# Nanobody variants against a Burkholderiaceae bacteriophage protein

The target is a bacteriophage protein from Burkholderiaceae.

Target sequence: MKIPGIEVGAVDPSWRMRTRPWLDMKTLKPVYSIEVREPEKKVWANIYTKDKGLMRFKTEQEAKAFFDGLKEKHHG

Starting nanobody, numbered sequentially along the chain: EVQLVESGGGLVQPGGSLTLSCAASGSTFSIDSMAWYRQAPGKKRELVAEIRGDGKTLYMDSVKGRFTISRDNAKNSVYLQMNSLRAEDTAVYYCAAGWDDGEFVFFLHWGQGTLVTVSS

Predicted complex (target, then binder):
């Protein structure tokens, strides 16, 4: 089954957000991706970037900080 | 959807052995990796062992040499042979299954757990 994903530029920062743990097979410790869900959708999607793929962070705090930063992004 | 059912837990004396089993059923085409986690009272859930579809295995340091994870891909089942059990191995053991991309594993499905008690 393909893991649902959404490109970071398409994310609306007002959507629901949660962190998703993954096992890092080299360290045996968790890393965290960010999942978002549109208010009317049932499926959570993982945030990815075109150049680096699925985004993963060492801590939930770093993942949450990244998502919060989307609300304050500069025009690029 | 995937359902995971654990079995084999119980009460065992220190130094004893148990074999845990976990069978996956349902839409299992998304399962690449299977694992055992455990959670002792008052502690966080921790990885015990992981096995990939190609047979490669990973173990936490405290169980290396005592526990062996194996799988039967035709049955979508994973097993944990636990030898030389110690009191600190007392926990609820959870089966987990998910998808891996070669470096990271996404564990989407979890069993209800099976209790292992190691007591003298």
């Amino acid at each position: 089954m393909k893991i649902p994903g959404i490109e970071v530029g398409a994310v609306d920062p007002s959507w629901r957000m949660r962190t998703r743990p993954w096992l890092d097979m080299k360290t045996l410790k968790p890393v965290y991706s960010i999942e978002v869900r549109e208010p009317e959708k049932k499926v959570w999607a993982n945030i990815y970037t075109k150049d680096k793929g699925l985004m993963r962070f060492k801590t939930e705090q770093e993942a949450k900080a990244f998502f919060d930063g989307l609300k304050e992004k500069h025009h690029g | 959807e995937v359902q995971l059912v654990e079995s084999g837990g119980g009460l065992v004396q220190p130094g004893g052995s148990l074999t845990l089993s976990c069978a996956a059923s349902g839409s299992t085409f998304s399962i690449d990796s299977m694992a055992w986690y455990r959670q002792a009272p008052g502690k966080k859930r921790e990885l015990v062992a992981e096995i990939r579809g190609d047979g490669k295995t990973l173990y936490m340091d405290s169980v290396k040499g005592r526990f062996t994870i194996s799988r039967d891909n035709a049955k979508n089942s994973v097993y944990l042979q636990m030898n030389s059990l110690r009191a600190e191995d007392t926990a609820v053991y959870y089966c987990a299954a998910g998808w891996d991309d070669g470096e990271f594993v996404f564990f989407l499905h979890w069993g209800q757990g099976t209790l292992v008690t190691v007591s003298s």

All structures and effects on binding described here are computed predictions, not laboratory measurements.

## The CDR3 loop

What happens when V105S puts a small polar side chain into the binder's CDR3?

Result: Predicted affinity falls sharply. In the parent sequence, Val105 forms a backbone hydrogen bond with target Leu23 and rests against target Met25. Serine may give up that hydrophobic contact, but the variant has no reliable modelled position in which to check.

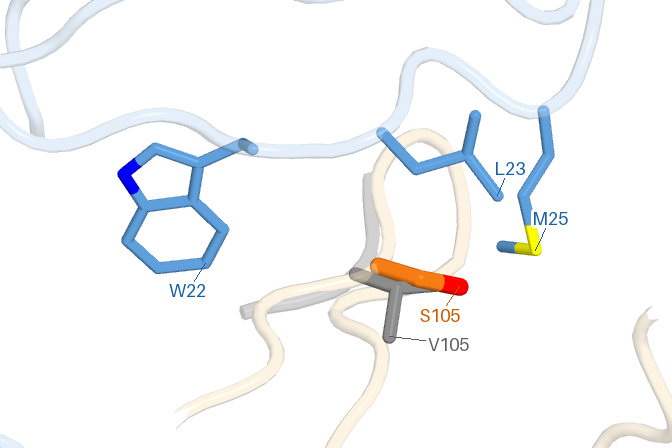
V105S overlaid on the parent complex near target Trp22, Leu23 and Met25, with the old side chain gray, the new one orange and target residues blue. Throughout, dashed lines are the polar contacts of just the one model drawn; the discussion ignores those that don't recur across predictions.

What if the same substitution comes with changes on both sides, as F104W+V105S+F106N?

Result: This is a far poorer predicted binder, with no dependable placement. The parent's Phe104 and Phe106 both touch target Trp22, so much of the interface changes at once, and no substitution can be blamed alone.

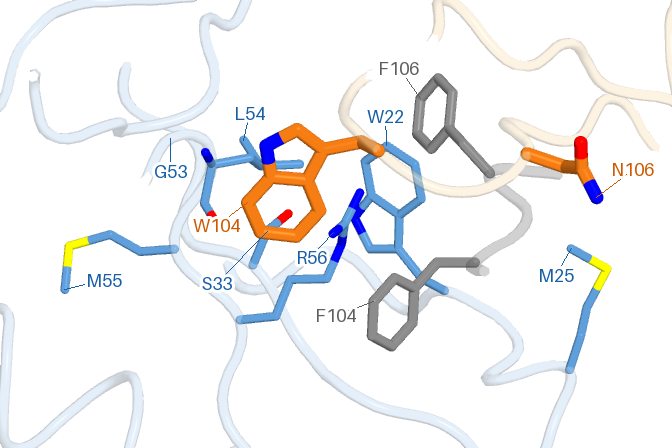
F104W and F106N overlaid on the parent complex near target Trp22, Met25 and Arg56.

How does G102V affect the loop?

Result: It is predicted to be strongly deleterious. Binder Gly102 only grazes target Met25, and the variant's position is uncertain, so contacts explain little. The loop may need a backbone shape that glycine adopts more easily than valine.

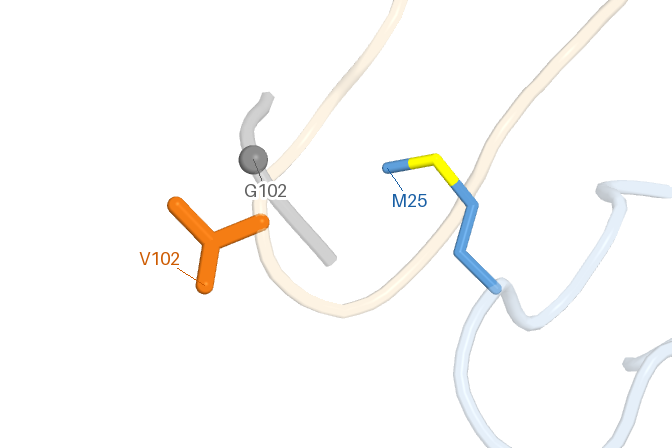
G102V overlaid on the parent complex beside target Met25.

What does exchanging a ring for a hydroxyl with F106S do?

Result: Predicted affinity rises greatly, and this variant becomes the parent sequence. Phe106 lies against target Ile3, Arg20 and Trp22. Serine gives up Ile3 but hydrogen bonds to Arg20 and the backbone of target Pro21, suggesting that a small polar group suits this spot. Binder Trp99 also gains target Pro4 and Arg20, although binder Leu47 and Phe107 lose target Leu23, and binder Leu58 loses target Met25.

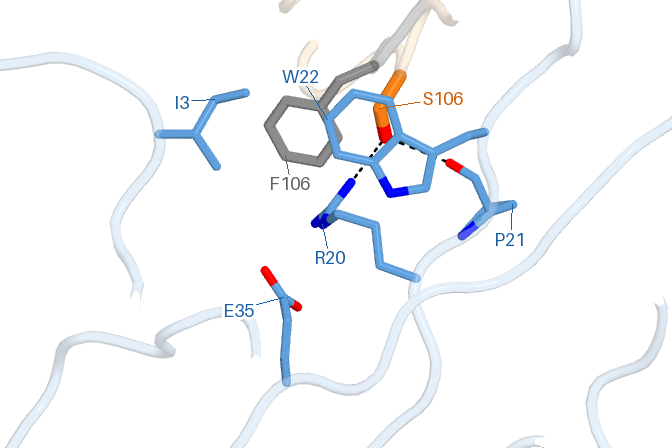
F106S among target Ile3, Arg20, Pro21 and Trp22.

## CDR2 and CDR3 along the target strands

How does the new parent sequence respond to L58F+S106D?

Result: The predicted effect is strongly negative, and no clear binding arrangement emerges. In the parent, Leu58 of CDR2 touches target Leu28. Aspartate at binder position 106 might seem suited to target Arg20, but its side chain cannot donate a hydrogen bond as serine's can. Either substitution could be responsible.

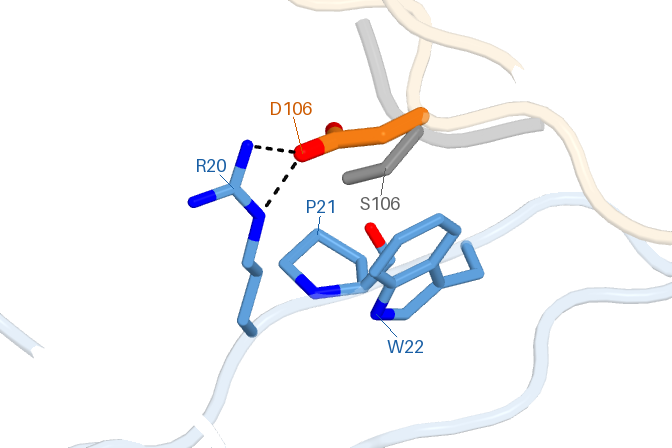
S106D beside target Arg20, Pro21 and Trp22.

What follows when E103M+F104E moves a negative charge one position along?

Result: The pair is predicted to weaken binding greatly, leaving the complex unresolved. The parent's Glu103 bonds to target Met25 through the backbone, while Phe104 sits against target Trp22, Asp24, Val31 and Arg56. A carboxylate beside Asp24 and those hydrophobic groups is a plausible cost.

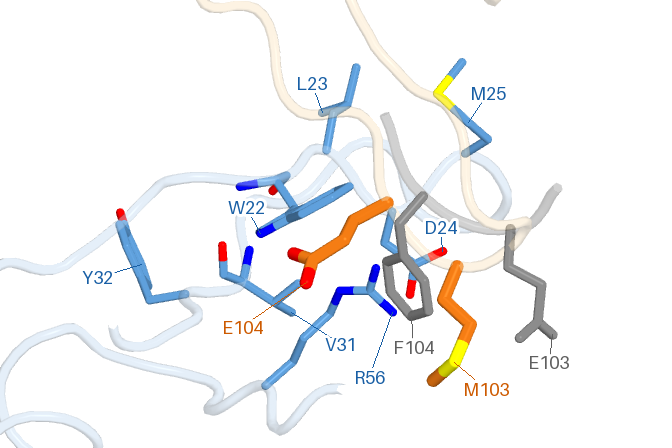
E103M and F104E overlaid on the parent complex near target Trp22, Asp24, Met25 and Arg56.

What about the uncharged substitutions F104M+V105L+L108Y?

Result: Predicted affinity falls steeply. Leu105 keeps its backbone bond and adds packing with target Leu23, while binder Tyr108 and the Phe107 backbone engage target Arg20. However, Met104 lacks the contact with target Asp24, binder Leu58 leaves target Leu28, and binder Trp99 loses target Pro4 and Arg20. The losses apparently outweigh the gains.

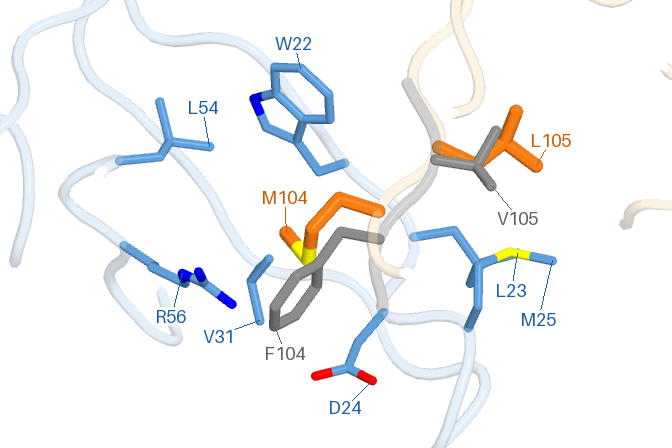
F104M and V105L near target Trp22, Leu23, Asp24 and Met25.

How do two tyrosines and a charge reversal, L58Y+D101K+F104Y, fare?

Result: This is a better predicted binder, and all three substitutions carry forward. Tyr58 reaches target Met25 as well as Leu28, and Tyr104 keeps phenylalanine's partners. Lys101 trades a salt bridge with target Arg56 for packing against target Ile3 and Trp22. Binder Leu47 and Glu103 gain target Met25 and Lys26, respectively. Broader packing may explain the gain, though no substitution is isolated.

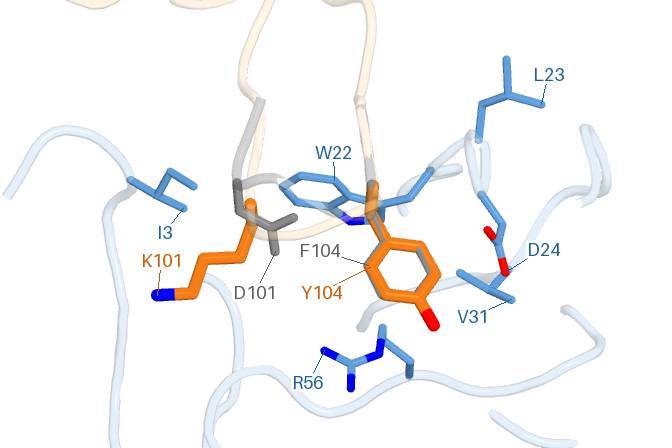
D101K and F104Y near target Ile3, Trp22, Asp24 and Arg56.

## Around target Arg20 and Trp22

What happens when S106Y places the hydroxyl on an aromatic ring?

Result: The substitution is predicted to be highly deleterious, and the binder cannot be placed with confidence. Tyrosine is probably too long to reproduce serine's hydrogen bonds with target Arg20 and Pro21.

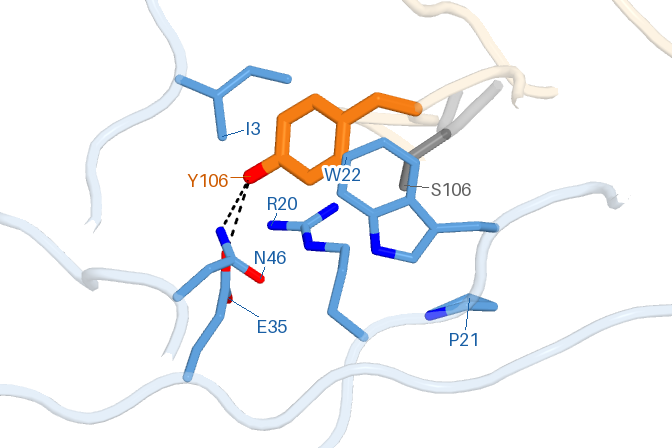
S106Y near target Arg20, Pro21, Trp22 and Glu35.

What is the effect of Y104F+S106P?

Result: Predicted affinity falls a long way, with no trustworthy geometry. Phenylalanine fits binder position 104 in earlier parents, so suspicion rests on proline, which has no hydroxyl and constrains the backbone beside Val105's bond to target Leu23.

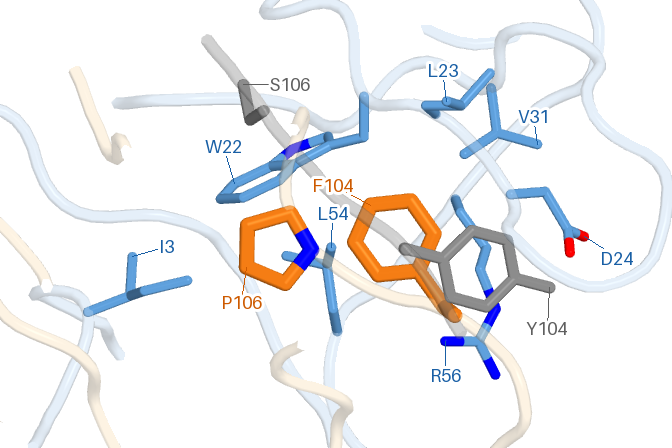
Y104F and S106P near target Trp22, Leu23 and Asp24.

How does E103V+S106F, which restores a starting residue, compare?

Result: It is a much poorer predicted binder, of uncertain orientation. Phenylalanine cannot make the side-chain hydrogen bonds of binder Ser106, consistent with the earlier comparison. Valine may also disturb the contact that binder Glu103 makes with target Lys26.

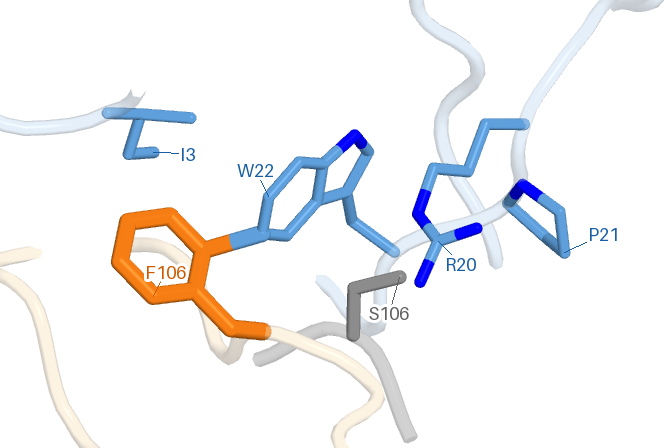
S106F beside target Ile3, Arg20, Pro21 and Trp22.

What if two aromatic positions change together, as W99Y+Y104I?

Result: The predicted effect is large and negative. Trp99 spans target Ile3, Pro4, Arg20 and Trp22, whereas Tyr99 keeps only Ile3. Ile104 retains tyrosine's partners and adds target Leu23. Binder Lys101 exchanges target Ile3 for Leu54, and binder Ser106 loses packing with target Arg20. The smaller ring at 99 is a likely contributor.

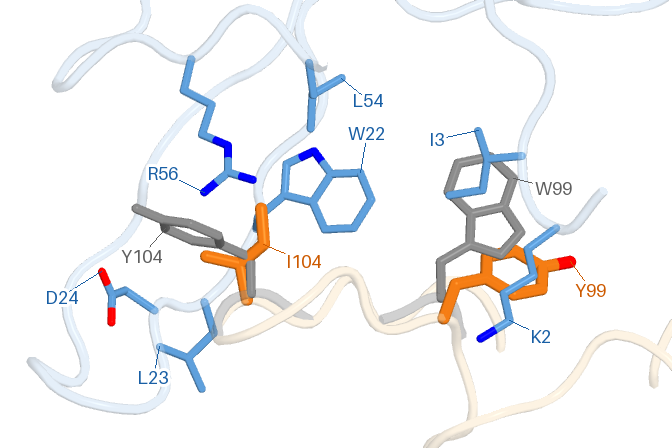
W99Y and Y104I near target Ile3, Trp22, Leu23 and Arg56.

Where does S33N+W99L+Y104F, which also involves CDR1, lead?

Result: It is predicted to weaken binding severely, and yields no convincing complex. The parent's Ser33 has no consistent target contact. Leucine probably cannot cover the surface that Trp99 does, although the three effects cannot be separated.

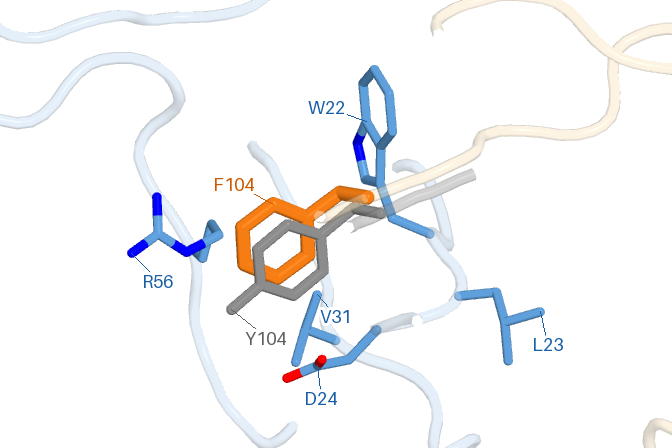
Y104F among target Trp22, Asp24, Val31 and Arg56.

## Around target Met25 and Arg56

What comes of shifting the tyrosine along the loop with Y104M+V105Y?

Result: Predicted affinity falls markedly, and the binding position is unclear. Methionine removes the ring beside target Trp22 and Arg56, while tyrosine at 105 may crowd target Met25. Either could matter.

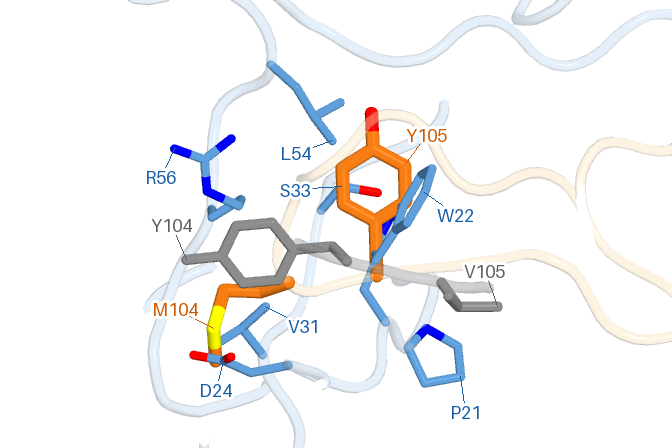
Y104M and V105Y overlaid on the parent complex near target Trp22, Asp24, Val31 and Arg56.

What does reversing two adjacent charges with D100R+K101D do?

Result: The pair is predicted to be beneficial and joins the parent sequence. Asp101 gives up target Ile3 but keeps Trp22 and recovers the salt bridge with target Arg56. Binder residue 100 only brushes the target before and after. The salt bridge is thus the likelier explanation, though arginine may contribute.

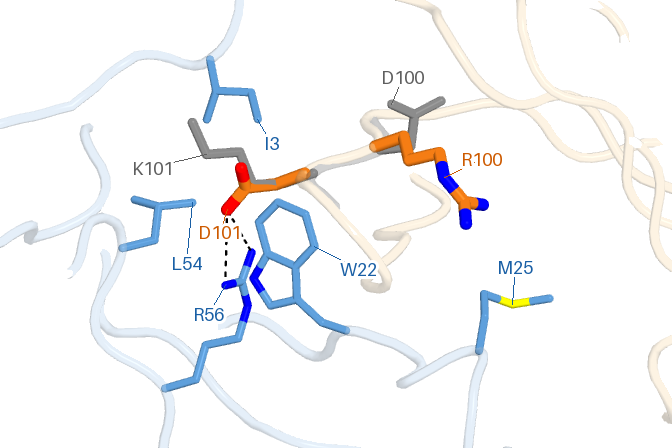
D100R and K101D near target Ile3, Trp22, Met25 and Arg56.

How does V105S behave in this parent sequence?

Result: It is a poorer predicted binder. Ser105 keeps the backbone bond with target Leu23, but both it and binder Leu47 lose contact with target Met25. This supports a hydrophobic role for valine and fits the larger predicted loss in the starting design.

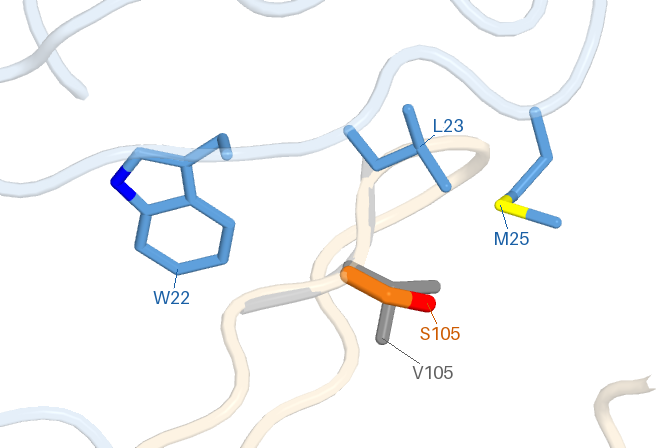
V105S beside target Trp22, Leu23 and Met25.

## The whole interface

The best design carries L58Y+D100R+F104Y+S106 in place of the starting Phe106, and is a far better predicted binder than the starting nanobody. Position 101 ends as it begins, with aspartate.

Final sequence: EVQLVESGGGLVQPGGSLTLSCAASGSTFSIDSMAWYRQAPGKKRELVAEIRGDGKTYYMDSVKGRFTISRDNAKNSVYLQMNSLRAEDTAVYYCAAGWRDGEYVSFLHWGQGTLVTVSS

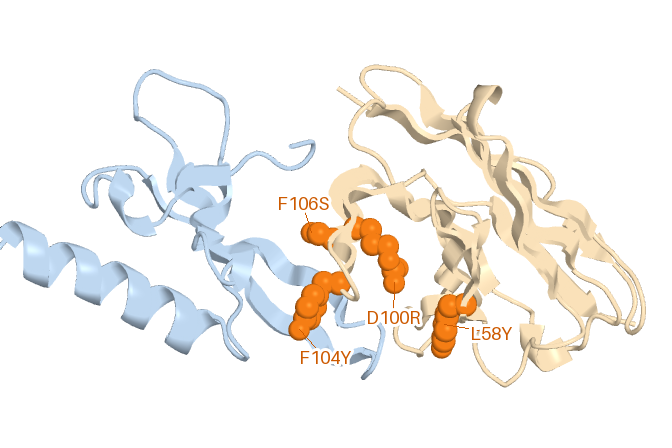
The final complex, with the target pale blue, the binder pale orange and side chains that differ from the start as orange spheres.

The predictions favor a CDR3 whose backbone bonds to target Met25 and Leu23 through binder positions 103 and 105. Around target Trp22, they favor a broad tryptophan at 99, tyrosine or phenylalanine at 104, and a small serine at 106 that hydrogen bonds to target Arg20 and Pro21. Aspartate at 101, alongside Arg100, pairs with target Arg56. Binder Val105, Leu47, Glu50 and Tyr58 gather around target Met25.

The clearest choices to avoid, each predicted to be deleterious alone, are valine for the binder's Gly102, serine at 105 and an aromatic ring at 106. Smaller residues at 99 and nonaromatic ones at 104 are also disfavored, though that evidence comes only from combined substitutions.